Student: The target is a DUF5680 domain-containing protein from a Candidatus Bathyarchaeota archaeon: MELEDFLVMAKKSTNGSQEAEPVQLNDGSKEYRFEMENYVFRDRFFGGNPFVGEEVVYWKGDPIWSMNYYGKATSRTPEEVFKFLTKVLGAVEKKKPYRGTERFSDGLWEYRFMSRGNVYSFWGEEEVINNGIKVHWLRFHGGEIGEQPINTIGV

The starting binder is: SFGLSEETLDELEAEMVAIAAKHNGDEKVAYAEMKELIVRALKARGLSEEDAEMAFIDLILRLLKNPAYKQIMREAKERARQ

Predicted complex (target, then binder):
């Protein structure tokens, strides 16, 4: 199973699922968890709005990949923004398995993200537009994790 | 849904359950065989390689909710703890 396949499955089953519920942790965060084969996915986040979180993938217990994100809904009704975002996150694709799909529309709701790099080293940002008004922004970055010096074996 | 009927999705899901049962819930072996057979079947129905791989991922997500599959996997996980 390739990392990108696992990420799509994990994210569609957790932060992109209409039915999944995160577990409340002792540190004030909430966490989604998904596992299949030798992979484990964790998405731990703080807050309501603004919010910060981190996704980590483990292979046989070792952390091998992560993405950090920080975002805010700027609508007076942020719960509507978060509901739309869950739909978007459920449309994640293996080519750029960071957030949702690069562009997504549902009526007056529009989502896009832009990124640089690849799944092993990337950064980007996303936004949501509702009826022509920007109602959400988020920045993200991540890539592979290793125990070796990044500049010599950071593949 | 990539233009696939619910009947086709149900048939492919049932095949995936049968593959999981055949391997006694060995997730790695079962996944590899499912990917090979189901992606091939999807391409034979006219999907591109890229669309077939994404449709297969959607079928895995259906499978994870399937009661027979969940039972196979629970039993396999319990055996691995013993």
């Amino acid at each position: 199973m390739e990392l990108e396949d696992f990420l799509v499955m994990a994210k569609k089953s957790t932060n992109g699922s209409q039915e999944a519920e995160p577990v409340q942790l002792n540190d004030g965060s909430k966490e989604y968890r998904f596992e299949m084969e030798n992979y484990v996915f964790r998405d731990r986040f703080f807050g309501g709005n603004p919010f910060v979180g981190e996704e980590v993938v483990y292979w046989k217990g070792d952390p091998i990949w992560s993405m950090n994100y920080y975002g805010k809904a700027t609508s007076r009704t942020p719960e509507e923004v978060f509901k739309f975002l869950t739909k978007v996150l459920g449309a994640v694709e293996k080519k750029k398995p960071y957030r949702g799909t690069e562009r997504f529309s549902d009526g007056l709701w529009e989502y896009r993200f832009m990124s640089r790099g690849n799944v092993y080293s990337f950064w980007g940002e996303e936004e949501v537009i509702n009826n022509g008004i920007k109602v959400h922004w988020l920045r993200f970055h991540g890539g592979e994790i290793g125990e070796q010096p990044i500049n010599t074996i950071g593949v | 849904s990539f233009g696939l009927s619910e009947e086709t999705l149900d048939e492919l899901e049932a095949e995936m359950v049968a593959i999981a049962a055949k391997h006694n819930g060995d997730e790695k072996v079962a996944y590899a065989e499912m990917k090979e057979l189901i992606v091939r079947a999807l391409k034979a129905r006219g999907l591109s390689e890229e669309d077939a791989e994404m449709a297969f991922i959607d079928l895995i997500l259906r499978l994870l909710k399937n009661p027979a599959y969940k039972q196979i996997m629970r039993e396999a996980k319990e055996r691995a703890r013993q």

Tutor: All the structures and binding changes here come from computation, not measurement.

Student: The first mutant has proline in place of the binder's Lys28, which grazes target Glu37, and aspartate in place of Glu50, which has no steady contact. What happens?

Tutor: Predicted binding improves, and this becomes the template. Pro28 rests against target Glu37, and Asp50 forms a salt bridge with target Lys95. The shorter acid may position its charge better, though either swap could explain the gain.

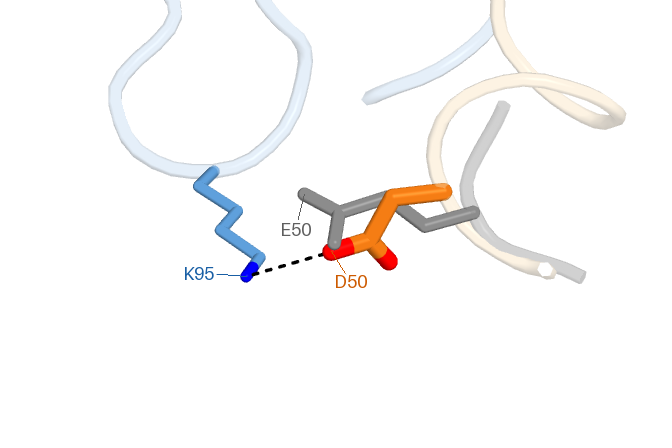
Aspartate in place of Glu50 near target Lys95, with the old side chain gray, the new one orange and target residues blue. In every panel, a dashed line is a polar contact in that particular model; the discussion ignores those that don't recur across predictions.

Student: What about valine in place of Met54, which lies against target Glu93, and glutamine in place of Lys65, which pairs with target Glu19?

Tutor: The modelled interaction gets weaker, so the template stays. Neither new residue keeps a steady contact, and the binder's Asp50 loses its bridge too. Valine probably lacks methionine's reach, and glutamine lacks lysine's charge.

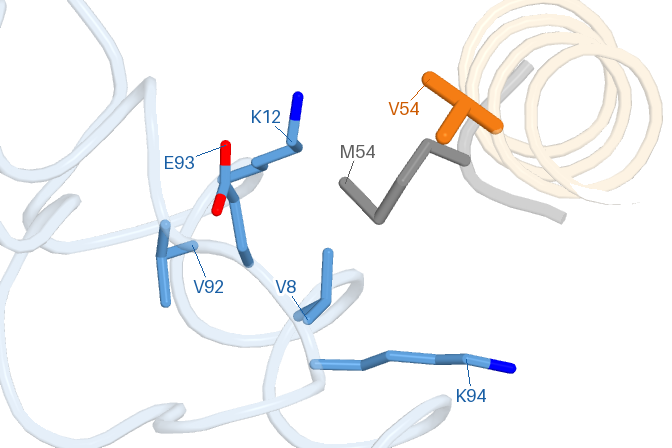
Valine in place of Met54, with target Val8, Lys12, Val92, Glu93 and Lys94.

Student: Suppose tryptophan goes in place of Glu53, which bridges to target Lys94, and tyrosine in place of Ile60, which touches target Met9 and Met36.

Tutor: That mutant underperforms badly in silico, with no reliable placement on the target. Removing a charge pair could hurt, as could crowding the methionines with a ring.

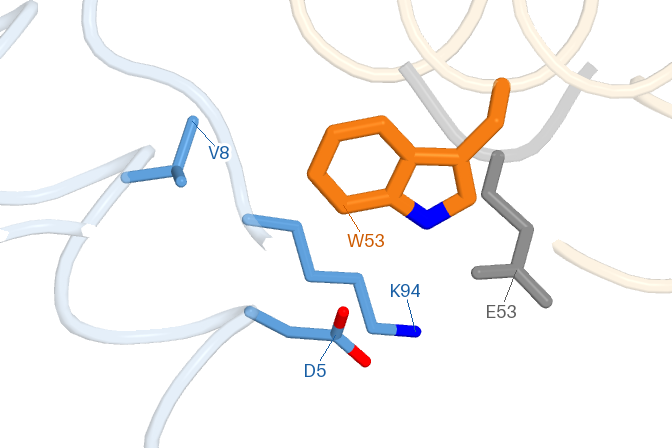
Tryptophan in place of Glu53, with target Asp5, Val8 and Lys94.

Student: Tyr31, on the binder's second helix, touches target Met1, Met9, Met36 and Glu37, while Asp50 pairs with target Lys95. How about arginine in place of Tyr31 and asparagine in place of Asp50?

Tutor: Predicted binding is greatly reduced. Arg31 keeps target Met36 and bridges to Glu37, but leaves Met1 and Met9. Neutral Asn50 has no steady partner, and the binder's Pro28 loses its contact. One new salt bridge apparently cannot repay those losses.

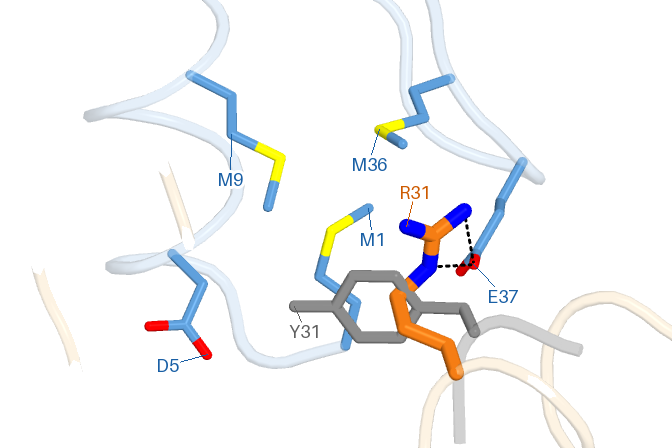
Arginine in place of Tyr31, with target Met1, Asp5, Met9, Met36 and Glu37.

Student: And glutamate back in place of Asp50, the partner of target Lys95, with alanine in place of Leu61, which lies against target Met9 and Lys12?

Tutor: It is predicted to bind far more weakly, and its position is uncertain. Alanine may leave a gap over the methionine and the lysine's hydrocarbon stem, while Glu50 made no steady contact in the starting binder.

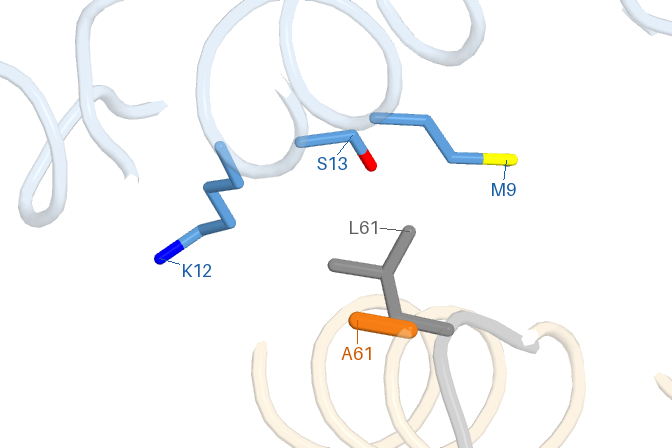
Alanine in place of Leu61, with target Met9, Lys12 and Ser13.

Student: Next come isoleucine in place of Lys35, proline in place of Glu53 and arginine in place of Ile60. On the target, Lys35 pairs with Asp5 and sits near the like-charged Lys94, Glu53 pairs with Lys94, and Ile60 touches Met9 and Met36.

Tutor: The modelled interaction becomes much weaker, and no trustworthy arrangement emerges. Two charge pairs are removed, proline can disrupt the third helix, and arginine brings charge to a greasy patch. Any of these could contribute.

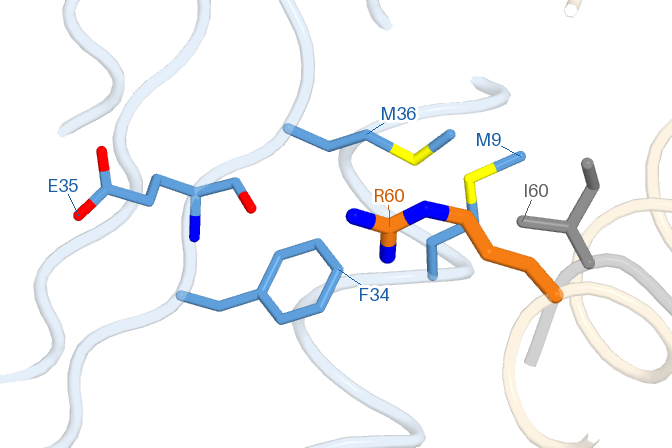
Arginine in place of Ile60, overlaid on the template's pose, with target Met9, Phe34, Glu35 and Met36.

Student: What of histidine in place of Tyr31, which meets the three target methionines and Glu37, and methionine in place of Leu61, which meets target Met9 and Lys12?

Tutor: This one underperforms in silico. His31 touches target Met36 and hydrogen-bonds to Glu37, but gives up Met1 and Met9. Met61 keeps leucine's contacts and adds target Ser13, while the binder's Asp58 loses its bridge to target Lys12. The added contacts seem not to offset the lost ones.

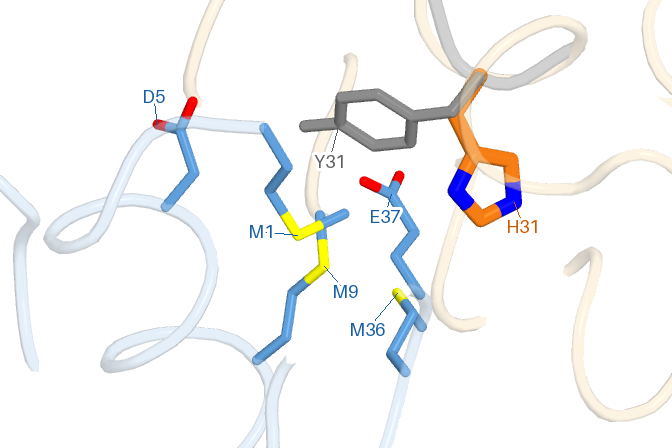
Histidine in place of Tyr31, with target Met1, Asp5, Met9, Met36 and Glu37.

Student: Take glycine in place of Asp50, tyrosine in place of Ile57 and valine in place of Lys65. Asp50 and Lys65 bridge to target Lys95 and Glu19, and Ile57 sits against target Val8 and Met9.

Tutor: Predicted binding falls sharply, leaving the docking in doubt. Neither glycine nor valine can form a salt bridge, and tyrosine may be too bulky for isoleucine's space.

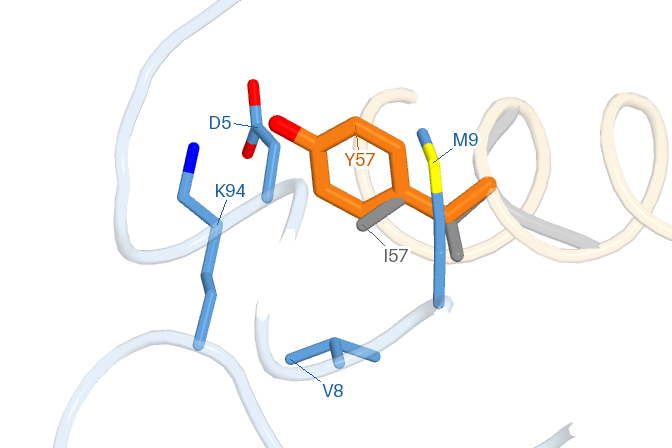
Tyrosine in place of Ile57, overlaid on the template's pose, with target Asp5, Val8, Met9 and Lys94.

Student: How about isoleucine in place of the binder's Glu36, which has no steady contact, and valine in place of Ile60, which touches target Met9 and Met36?

Tutor: The mutant is predicted to bind more tightly and becomes the template. Val60 touches the same methionines, and Ile36 has no steady partner, so the contacts at these positions don't explain the gain. They do suggest that a smaller branched side chain suffices at 60.

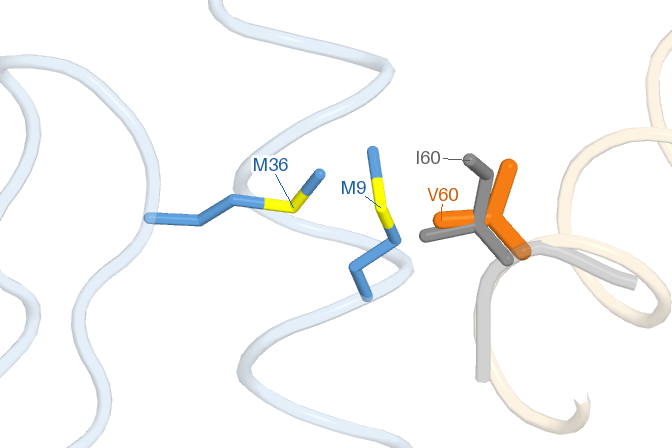
Valine in place of Ile60, with target Met9 and Met36.

Student: In this template, Tyr31 covers the target's three methionines and hydrogen-bonds to its Asp5. Lys35 pairs with target Glu2 and Asp5, near Lys94, and Leu61 still meets target Met9 and Lys12. What follows from histidine in place of Tyr31, tyrosine in place of Lys35 and methionine in place of Leu61?

Tutor: The modelled interaction weakens greatly, with no dependable binding geometry. The swaps at 31 and 61 already underperformed together, and removing the lysine's charge beside two acids plausibly adds to that, although the template also differs.

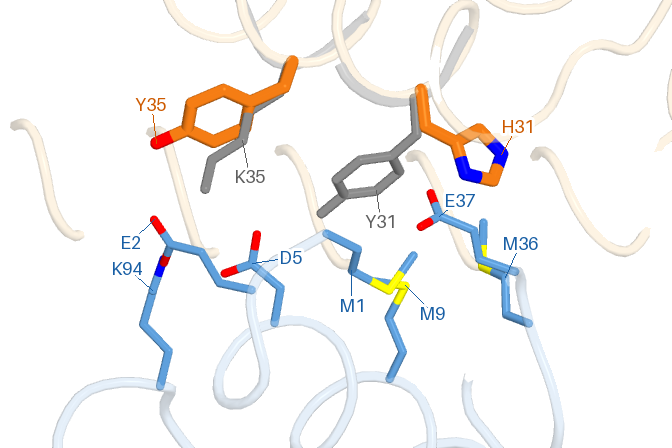
Histidine in place of Tyr31 and tyrosine in place of Lys35, overlaid on the template's pose, with target Met1, Glu2, Asp5, Met9, Met36, Glu37 and Lys94.

Student: What about phenylalanine in place of Tyr31, with its methionine contacts and bond to target Asp5, plus tyrosine in place of Glu53, which leans on and pairs with target Lys94?

Tutor: It is predicted to bind much more weakly and cannot be placed with confidence. Phenylalanine keeps the ring but lacks the hydrogen-bonding hydroxyl, and Tyr53 lacks the charge. Which matters more is unresolved.

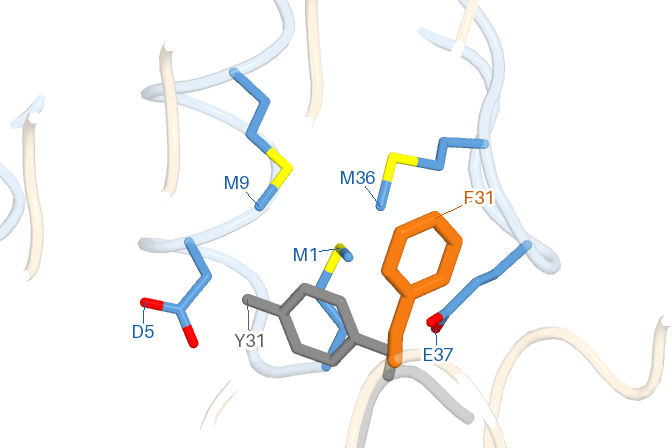
Phenylalanine in place of Tyr31, with target Met1, Asp5, Met9, Met36 and Glu37.

Student: Consider tyrosine in place of Lys35, phenylalanine in place of Val60 and glutamine in place of Ala80. Lys35 pairs with target Glu2 and Asp5, Val60 touches target Met9 and Met36, and Ala80 has no steady contact.

Tutor: It underperforms by a wide margin in silico. Tyr35 only brushes target Lys94, Phe60 still meets both methionines, and Gln80 has no steady partner. The binder's Glu27 leaves target Met36 and sits near the like-charged Glu37, while Pro28 loses its contact and Tyr31 its hydrogen bond. The lost bridges, the larger ring or both may shift the second helix.

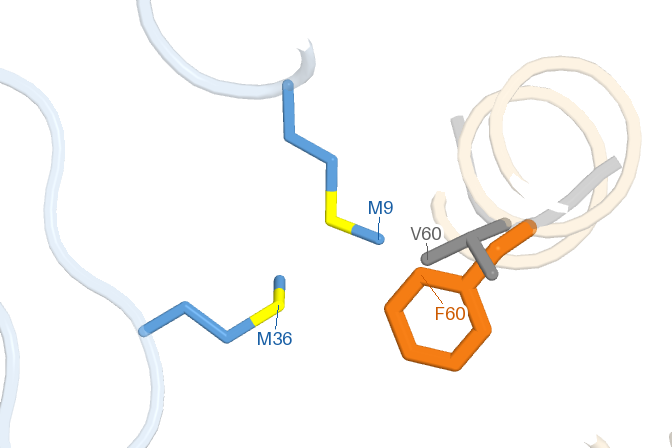
Phenylalanine in place of Val60, with target Met9 and Met36.

Student: And tyrosine in place of Pro28, which rests on target Glu37, with leucine in place of Asp58, which bridges to target Lys12?

Tutor: Predicted binding is much reduced, and the complex is poorly defined. Leucine cannot balance the lysine's charge, and tyrosine may not fit where compact proline does.

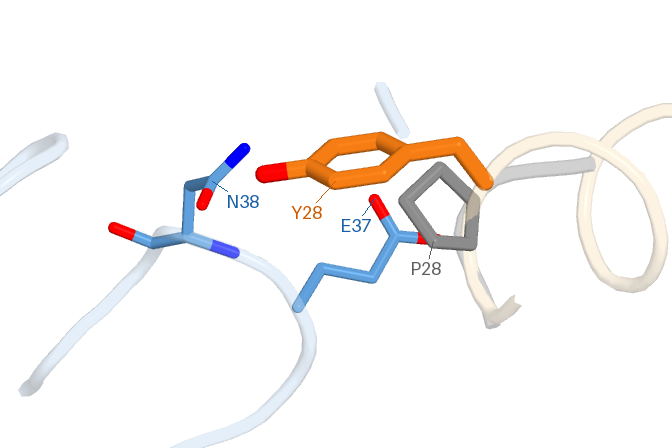
Tyrosine in place of Pro28, overlaid on the template's pose, with target Glu37 and Asn38.

Student: Now phenylalanine in place of Tyr31, asparagine in place of Ile57 and glutamine in place of Asp58. On the target, Tyr31 meets the methionines and Asp5, Ile57 touches Asp5, Val8 and Met9, and Asp58 pairs with Lys12.

Tutor: The modelled interaction gets far weaker, without a convincing pose. The swaps remove a hydroxyl, put a polar amide against nonpolar residues and neutralize an acid, so there are several possible causes.

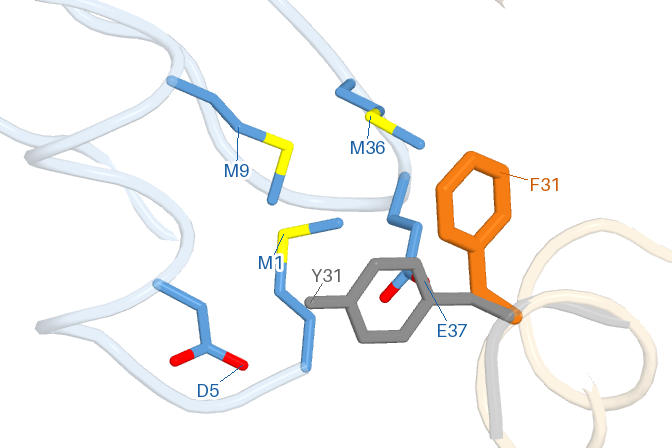
Phenylalanine in place of Tyr31, overlaid on the template's pose, with target Met1, Asp5, Met9, Met36 and Glu37.

Student: What about phenylalanine in place of Leu61, against target Met9 and Lys12, and histidine in place of Tyr69, which just reaches target Met36 from the fourth helix?

Tutor: The mutant underperforms severely in silico, and where it sits is unclear. A rigid ring may suit this spot less well than leucine's branched shape, but His69 could also be responsible.

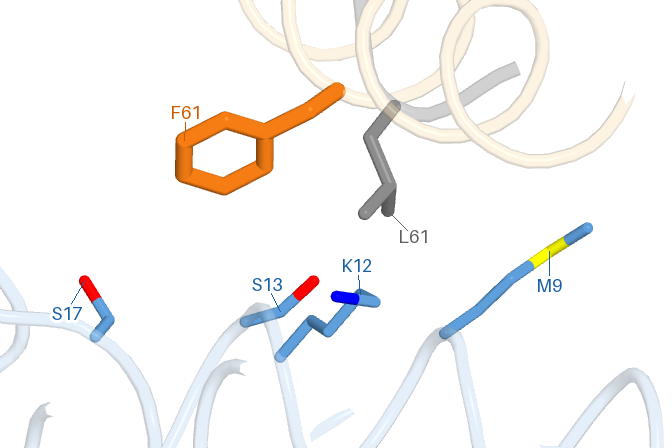
Phenylalanine in place of Leu61, with target Met9, Lys12, Ser13 and Ser17.

Student: How about tyrosine in place of Phe2, alanine in place of Arg40 and leucine in place of Met73? None of these binder residues steadily touches the target.

Tutor: Predicted binding is improved, making this the template. The new residues make no steady contacts either, and the binder's Glu27 loses its contact with target Met36 and its hydrogen bond to the backbone of target Glu37. The contacts don't explain the improvement.

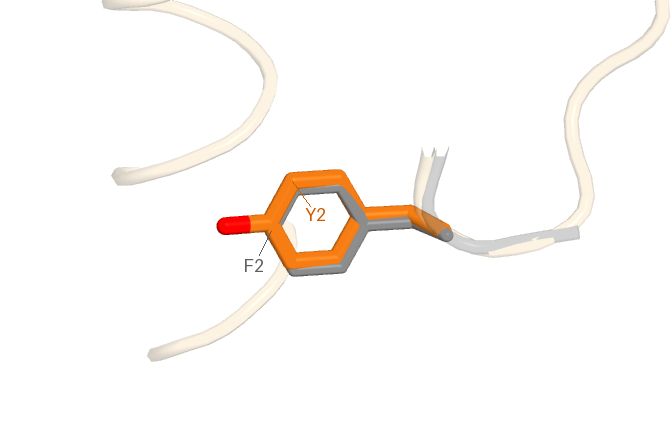
Tyrosine in place of Phe2, with no target residue close enough to be drawn.

Student: Which design is best overall?

Tutor: That last template, which has a confidently modelled interface and is predicted to bind far more tightly than the start. It carries Tyr2, Pro28, Ile36, Ala40, Asp50, Val60 and Leu73: SYGLSEETLDELEAEMVAIAAKHNGDEPVAYAEMKILIVAALKARGLSEDDAEMAFIDLVLRLLKNPAYKQILREAKERARQ

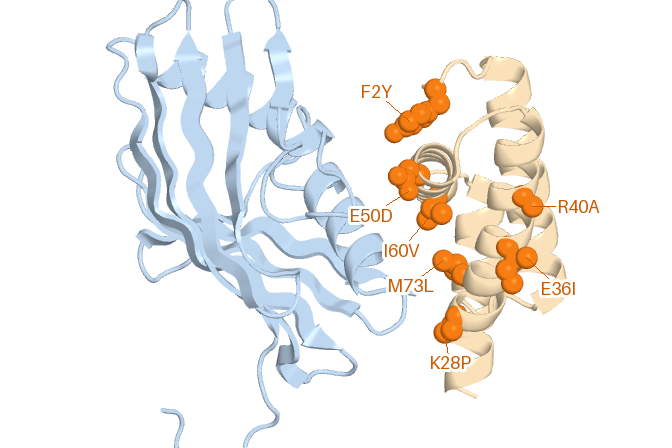
The whole final complex, with the target pale blue, the binder pale orange and side chains that differ from the start as orange spheres.

Student: So what does this target want from a binder?

Tutor: The predictions favor a nonpolar center ringed by matched charges, though the swaps came in groups, so individual preferences are inferences. Binder positions 57, 60, 61 and 64 cover target Val8, Met9, Phe34 and Met36 with branched aliphatic side chains: isoleucine, valine or isoleucine, and two leucines. Tyrosine at 31 offers both a ring for the methionines and a hydroxyl for target Asp5.

Around that center, the predictions favor acids at binder positions 50, 53 and 58, facing target Lys95, Lys94 and Lys12, and lysine at 35, facing target Glu2 and Asp5. Compact proline at 28 lies against target Glu37, and long methionine at 54 reaches target Glu93 and Lys94. They argue against removing those charges or Lys65, replacing Tyr31, shrinking Leu61, and putting aromatic or polar side chains at 57, 60 or 61.